# Mutating a minibinder against a Nocardia PPOX class F420-dependent enzyme

The target is a PPOX class F420-dependent enzyme from Nocardia: MLWWDASTVRVTRSVASGPWPTVAHLVIPIDRGQLAFRLSSGSSEARQLARDPRVIVQAGDWRGRPAVGSRQHQGVAEVVHAGPLFDKITAGLELKYGMRLGLAELYHRMALGSAPYGDLAVVVTVHETALMPPVG

The starting binder is a 75-residue minibinder: DKTIEEFYEYLAEKYGEDFAKTSKEFMDAIEEIFTGESLPPDVDPVEYLVEKFGESEFLRQYDVLMREMEKFFNQ

Structure prediction before any mutation:
């Protein structure tokens, strides 16, 4: 339910010595312990995830800020090209977001013009770090 | 080579200047939802736009913009 209830997922990529880039995406759960989102094949994010699949994911709000009470999780990304899994992810996003998916597409086109929108998908397998909750 | 300003000019020519002005206001509101600081956190984009423009205008703008932006920028 975590990823079904989240407005977005914040995806932070591991890069060498710098601040790690974080991008928010519309998100669905796809299987137990897995989430999925779509991105542009023309993005540096797509290239970087193909080369280094390690990510940190966190539930986000519509502006891509951390959702209240959310935690960061480590995960491993896999890029998904056109095919049955891509279609399943697209259908899931349409079911969860409805017209909100179209509003995000309009924003993308306003900001980025001709760049493709949502033509690749990513599945993240979430690997939870064991954390002891505070007593109290 | 196509810009958002050229898109609004195209809309004005095809649908009239008043429509294009409303389209620009609609897109500005979308930008405010995803990037602005003046709204409460996590406000639902559809509910906000319907409240701001009314349901009829929301649906009209959504339908035209989804179709026309794809066509204009993917030519």
């Amino acid at each position: 339910m975590l990823w079904w209830d989240a407005s977005t997922v914040r995806v932070t990529r591991s890069v060498a010595s710098g601040p790690w880039p974080t991008v928010a995406h519309l998100v669905i759960p796809i299987d137990r312990g897995q989430l999925a989102f779509r991105l542009s094949s023309g993005s540096s994010e797509a290239r970087q995830l193909a080369r280094d699949p390690r990510v940190i994911v966190q539930a986000g709000d519509w502006r891509g800020r951390p959702a209240v009470g959310s935690r960061q999780h480590q995960g491993v990304a896999e890029v998904v090209h056109a095919g049955p899994l891509f279609d399943k992810i697209t259908a899931g996003l349409e079911l969860k977001y409805g017209m909100r998916l179209g509003l995000a597409e309009l924003y993308h086109r306003m900001a980025l013009g001709s760049a493709p929108y949502g033509d690749l998908a990513v599945v993240v397998t979430v690997h939870e770090t064991a954390l002891m909750p505070p007593v109290g | 080579d196509k810009t958002i300003e050229e898109f609004y000019e195209y809309l004005a020519e095809k649908y009239g200047e008043d429509f294009a002005k409303t389209s620009k206001e609609f897109m500005d509101a979308i930008e405010e939802i995803f990037t602005g600081e003046s709204l409460p956190p996590d406000v639902d984009p559809v509910e906000y736009l319907v409240e701001k423009f009314g349901e009829s205008e929301f649906l009209r703008q959504y339908d035209v913009l989804m179709r026309e932006m794809e066509k204009f920028f993917n030519q």

All structures and effects on binding here are computed rather than measured, so treat them as plausible guesses.

Design 1. Modeling suggests that with I30V/F34K/Y62F the binder loses a great deal of affinity relative to the starting sequence, our baseline. In binder helix 2, V30 no longer reaches target L103 and L106, and K34 gives up target W62 and A104, although both still meet target Y107. In helix 4, F62 keeps the tyrosine's contacts with target M99, G102 and L103. The likelier cause is therefore helix 2, where a smaller side chain and a charged one now face a hydrophobic surface.

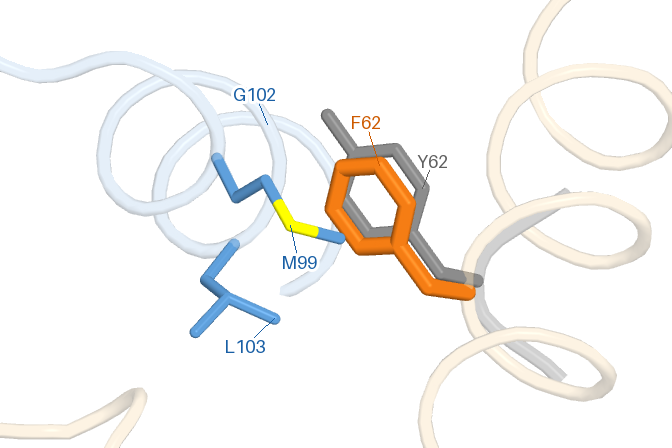
Y62F beside target M99, G102 and L103, with the old side chain in gray, the new one in orange and target residues in blue. Each close-up shows one of several predicted models, with close polar atoms joined by dashes; the text follows the consensus of the predictions, so the two can differ.

Design 2. Following F26E/D42Y/V43W, the complex shows impaired predicted binding. Binder F26 rests against target L103, whereas glutamate finds no lasting partner. In the binder's loop, Y42 loses the aspartate's hydrogen bonds to target S7 and the backbone of target W62, and only grazes target V68. Binder W43 does settle against target W62, but that gain apparently cannot cover the losses.

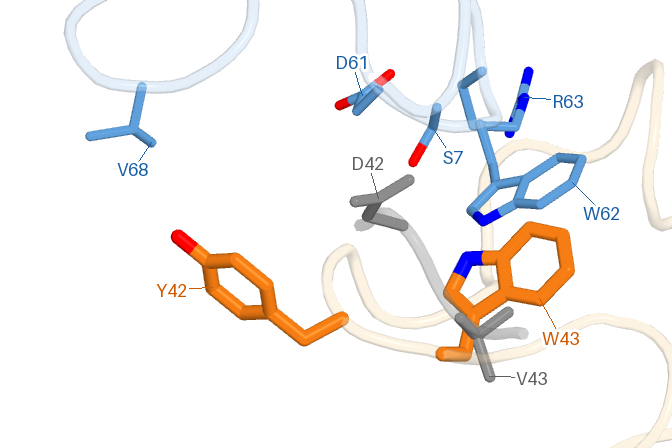
D42Y and V43W with target S7, D61, W62, R63 and V68.

Design 3. Under E31L/E37D/P45E, predicted binding is worse. Binder L31 keeps the contacts with target Y107 and M110, but the shorter D37 loses the salt bridge to target R65. Binder E45 trades the proline's contact with target W62 for a salt bridge to target R100, while binder D44 loses its own bridge to that arginine. A new charge pair may add little when it merely replaces an existing one.

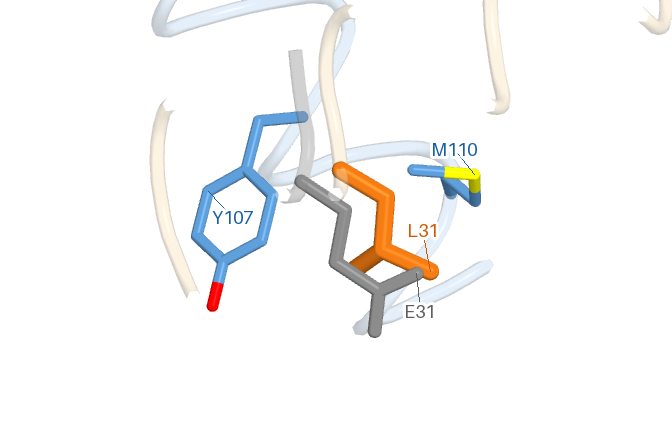
E31L beside target Y107 and M110.

Design 4. The model says D42F/L65F/M69Y greatly weakens the interface. Helix 4 looks well accommodated: binder F65 still meets target L106, and Y69 adds target M110 and a hydrogen bond to the backbone of target R109. In the loop, F42 leans on target R63 in place of the aspartate's hydrogen bonds, and binder E37 and L39 lose their polar links to target R65 and R63. Disturbing the loop may outweigh the added contacts.

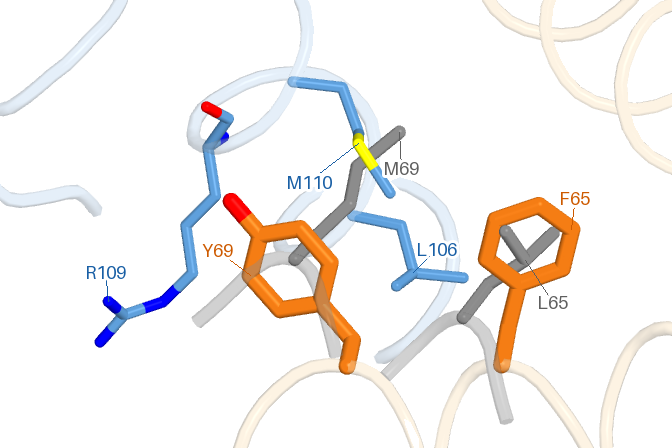
M69Y and L65F with target L106, R109 and M110.

Design 5. Once D44W/L49I is introduced, binding is expected to fall far below the baseline. Binder D44 forms a salt bridge with target R100, which the uncharged tryptophan only brushes. Binder I49 still touches target L103, but binder F26 and F58 lose hold of it. Both the missing charge and a change in fit around this target leucine are plausible causes.

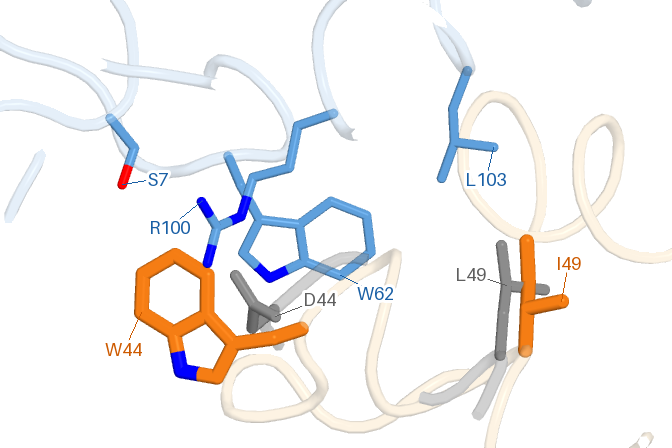
D44W and L49I with target S7, W62, R100 and L103.

Design 6. Modeling suggests that with M27L/F34L/E37P the binder retains about the same affinity, and the baseline stays. Binder L27 keeps target M110 but loses target L106, L34 keeps only target Y107, and P37 cannot form the salt bridge to target R65. These losses seem affordable. Leucine at 34 has the same reduced reach as the lysine in design 1, which points to the lysine's charge or to I30V as the trouble there.

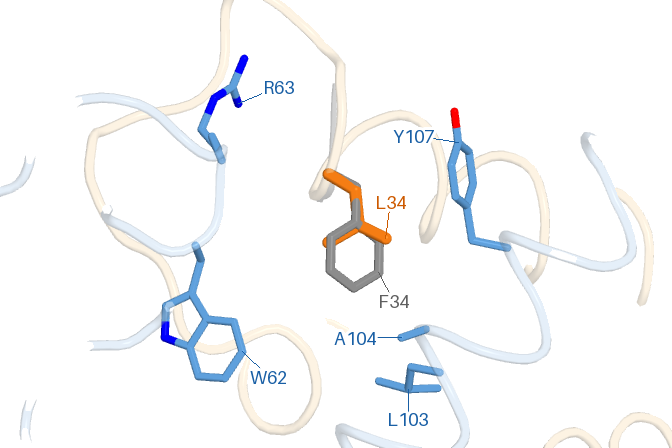
F34L among target W62, R63, L103, A104 and Y107.

Design 7. Following I30M/V43M/L65W, the modeled complex shows impaired binding. Binder M30 holds target L103 and Y107 but loses target L106. Binder M43 remains at the fringe of target W62, and W65 reaches target M110 as well as L106, while binder E31 loses that methionine. As in design 1, replacing I30 accompanies a decline, suggesting that its branched shape suits this spot.

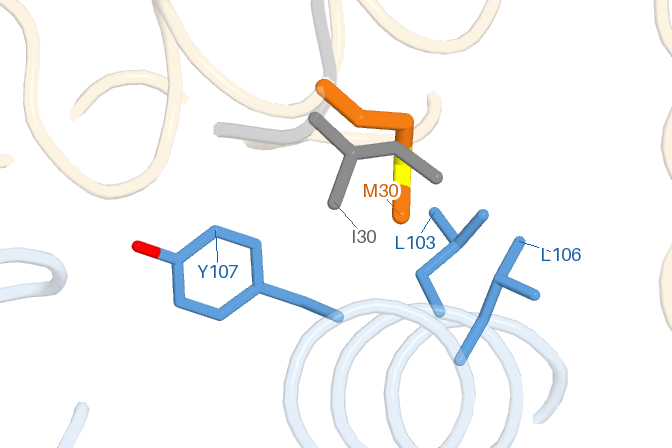
I30M beside target L103, L106 and Y107.

Design 8. Under P45L/L49S, predicted binding is much worse. In binder helix 3, L45 keeps target W62 and adds target R100, but the small, polar S49 hardly reaches target L103, and binder F58 loses that residue too. Uncovering the target leucine is a likely cost. Removing proline may also loosen the start of the helix, and this design cannot separate the two effects.

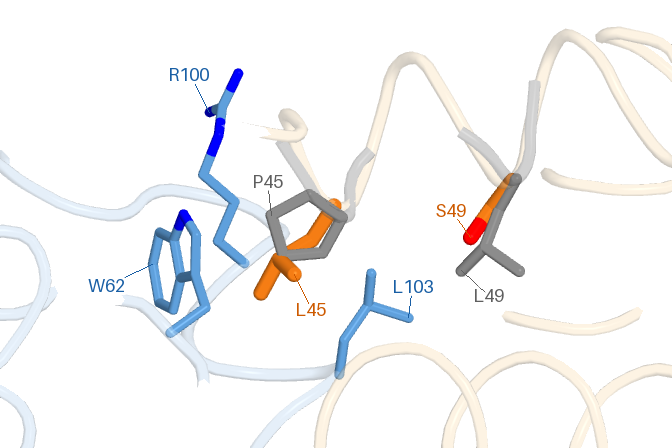
P45L and L49S with target W62, R100 and L103.

Design 9. The model says I4M/P45V/M66Q weakens the interface. Binder M4 still meets target M110, while V45 shifts from target W62 to target R100 and L103. Binder Q66 keeps the methionine's partners, target G102 and L106, but presents a polar amide to a nonpolar patch. Either that mismatch or the loss of proline could explain the decline.

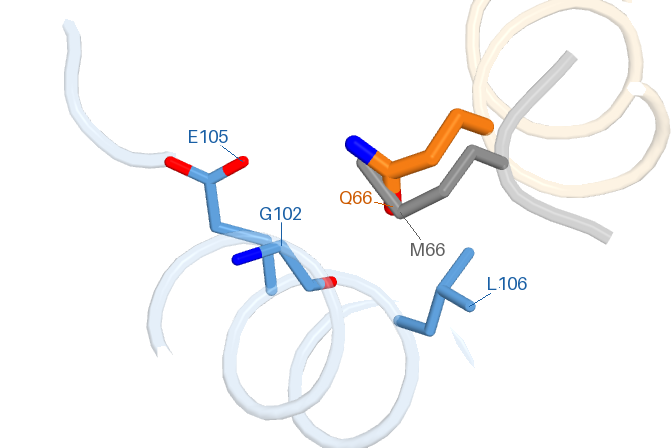
M66Q beside target G102, E105 and L106.

Design 10. Once F26Y/L49F/M69W is introduced, binding is expected to drop sharply from the baseline. Binder Y26 loses target L103, although F49 keeps it. Binder W69 exchanges target L106 for M110 while staying against target R109, and binder E31 comes away from target Y107 and M110. Every mutation adds bulk, so crowding may be shifting how the helices sit on the target.

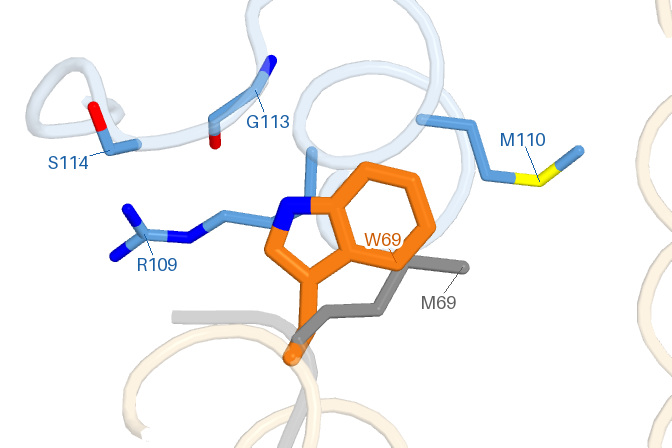
M69W with target R109, M110, G113 and S114, with the old binder overlaid on the new pose.

Design 11. Modeling suggests that with M27L/F34I/D42L the binder roughly keeps its affinity, so the baseline is unchanged. Binder L27 contacts target L106 and M110 as methionine does, and I34 retains only target Y107, again suggesting that an aliphatic residue can serve here. Binder L42 gives up the hydrogen bonds to target S7 and W62. Their loss alone is thus a poor explanation for designs 2 and 4, where an aromatic ring at 42 or the accompanying mutations may matter more.

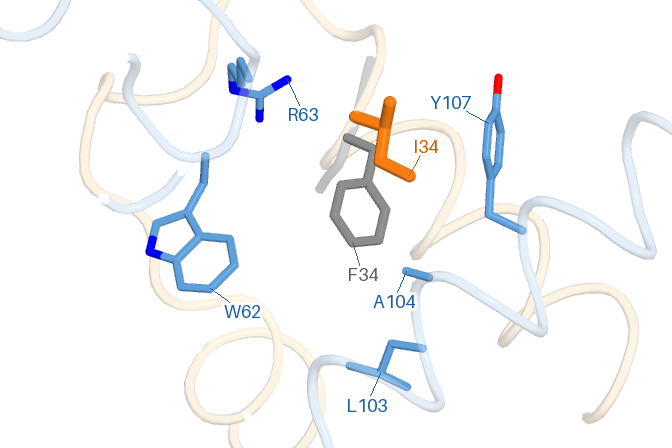
F34I among target W62, R63, L103, A104 and Y107.

Design 12. Following E37G/D42T/P45M, the complex shows poorer predicted binding. Binder G37 loses the salt bridge to target R65 and T42 makes no stable contact, while M45 spreads over target W62, R100 and L103. Since positions 37 and 42 tolerate other replacements, suspicion falls on 45. Every design lacking that proline declines, perhaps because its rigid backbone matters more than extra contact, although glycine could also loosen the loop here.

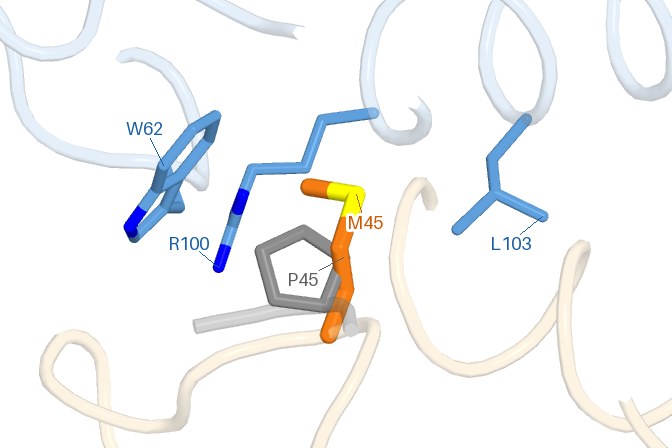
P45M beside target W62, R100 and L103.

Design 13. Under P40Y/L65I/F73K, predicted binding is essentially unaffected, and the mutations are not kept. Binder Y40 lies against target R63, which the proline only skims, and I65 preserves the contact with target L106. Binder K73 loses the phenylalanine's contact with target G113 and sits loosely by target S114. These positions seem permissive, though gains and losses could be cancelling.

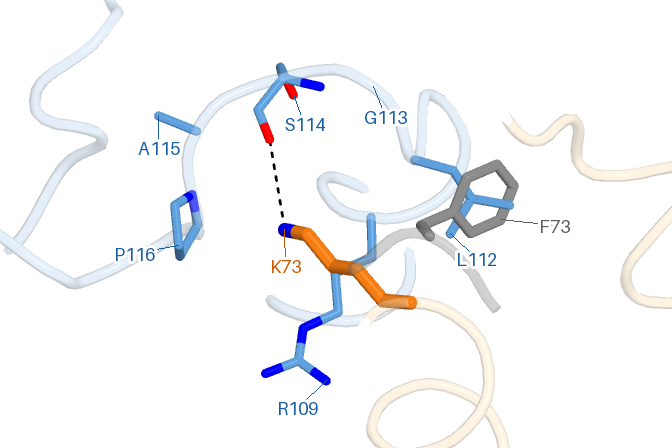
F73K near target R109 and the stretch from L112 to P116.

Design 14. The model says E70R/N74D strengthens the interface, and this design becomes the baseline. Binder E70 sits near target E105, placing negative charges together, and arginine turns that repulsion into a salt bridge. Binder D74 forms another with target R109, which the asparagine scarcely reaches. Binder R70 is also near the positive target R109, but the aspartate may offset this. Matching the target's charges probably explains the gain, with each mutation's share unresolved.

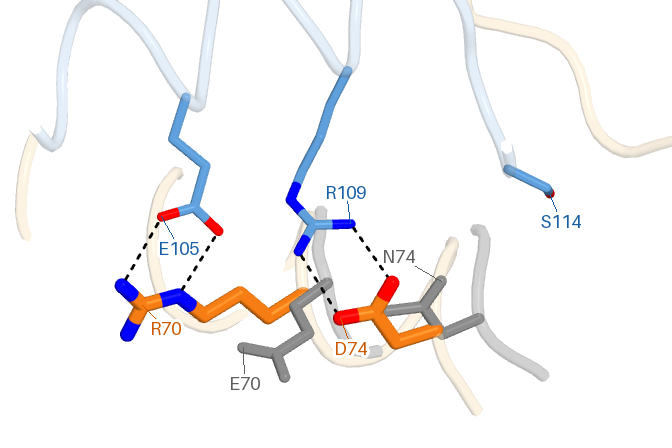
E70R and N74D with target E105, R109 and S114.

Design 15. Once I30W/L39W/M69A is added, binding is expected to fall well below the new baseline. Binder W30 gains a hydrogen bond to the backbone of target L103 but, like valine and methionine before it, loses target L106. Binder A69 largely withdraws from target L106 and R109, while W39 keeps its backbone hydrogen bond to target R63. Tryptophan may be too large for position 30, as nearby binder E31 and F34 also lose contacts.

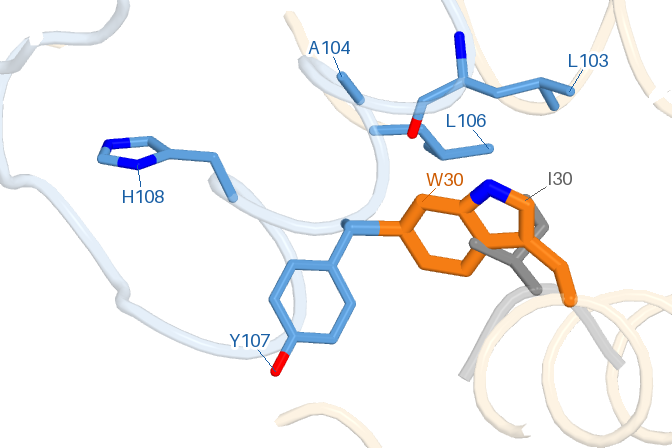
I30W among target L103, A104, L106, Y107 and H108.

Design 16. Modeling suggests that with L49F/R70A the binder loses affinity. Binder A70 cannot make the salt bridge to target E105, which fits the idea that the arginine is useful. However, F49, although still against target L103, also appears in the much weaker design 10. The lost charge pair and the larger ring could each contribute.

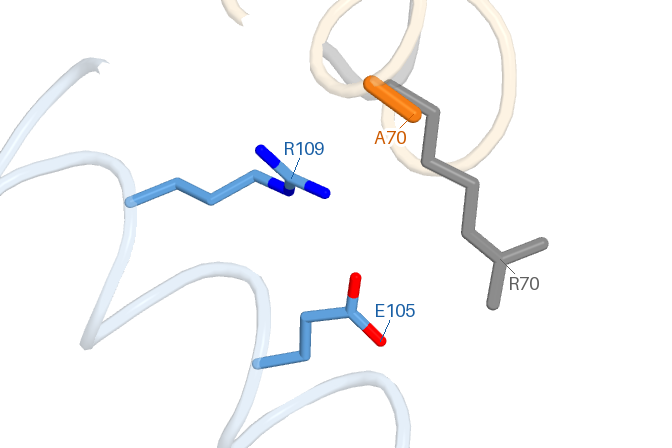
R70A beside target E105 and R109.

Design 17. Following M69A/D74N, the modeled complex shows about the same binding, and the baseline remains design 14. Binder A69 gives up most of its contact with target L106 and R109, and N74 replaces the salt bridge to target R109 with a hydrogen bond. This neutral result helps interpret earlier ones. It suggests that the tryptophans cause most of the loss in design 15, and that E70R may supply more of the gain in design 14.

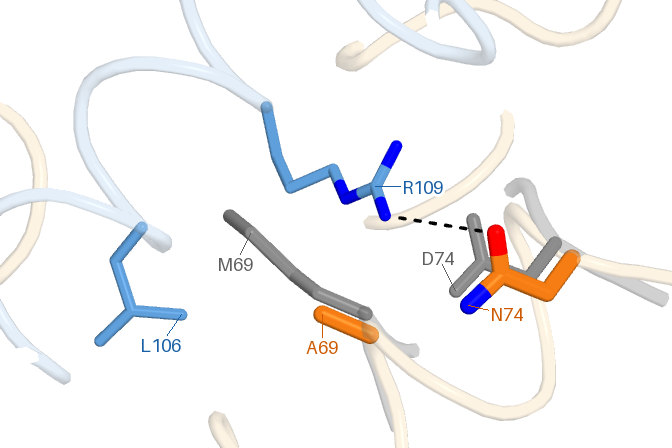
M69A and D74N with target L106 and R109.

Design 18. Under T3I/I33A/M66L, predicted binding is better, and the mutations are kept. Binder L66 holds target G102 and L106 and adds target E105. Binder A33 makes a backbone hydrogen bond to target R63 as binder G36 loses its own, perhaps because the smaller side chain lets this region resettle. Binder Y8 also gains target M110, and binder F34 shifts from target W62 toward L103. Position 3 has no lasting target contact before or after, so contacts cannot explain any part it plays. No single mutation can take the credit.

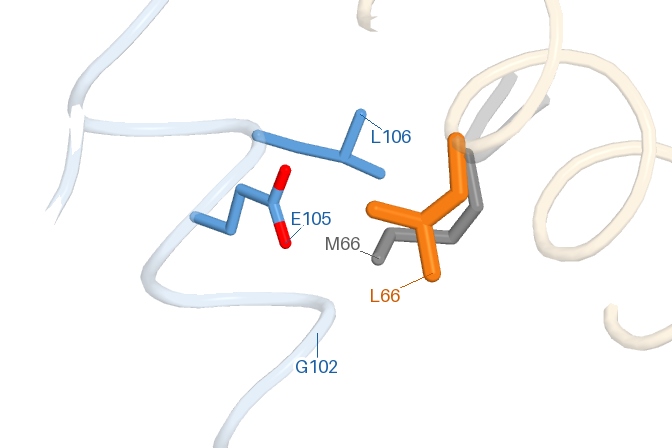
M66L beside target G102, E105 and L106.

Design 18 is the best overall in these predictions, carrying T3I/I33A/M66L/E70R/N74D relative to the start: DKIIEEFYEYLAEKYGEDFAKTSKEFMDAIEEAFTGESLPPDVDPVEYLVEKFGESEFLRQYDVLLREMRKFFDQ

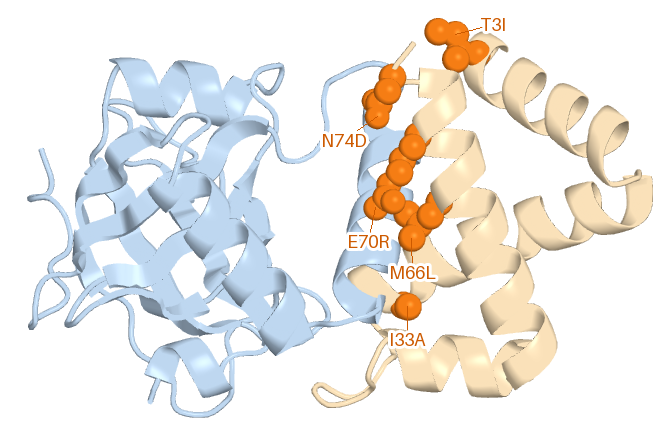
The final complex, with the target in pale blue, the binder in pale orange and the side chains that differ from the start as orange spheres.

The predictions favor a binder that closely covers the target's helical surface at M99, L103, L106, Y107 and M110. Binder F26, I30 and L49 meet around target L103, and every design that replaces one of them fares worse, though always alongside other mutations. Binder V46, F58, L59 and Y62 extend this cover over target M99 but are little tested. Positions 27, 34 and 65 appear to accept other hydrophobic side chains of moderate size, and leucine suits 66.

Around that core, the predictions favor proline at binder 45 against target W62, aspartate at 44 facing target R100, and arginine at 70 facing target E105. Either aspartate or asparagine at binder 74 can engage target R109, and alanine at 33 is compatible with a backbone hydrogen bond to target R63. They disfavor polar or oversized replacements at binder 26, 30 and 49, loss of the proline at 45, and an acidic side chain opposite target E105. Large aromatic residues added in search of extra contact bring no predicted gain in any combination tried here.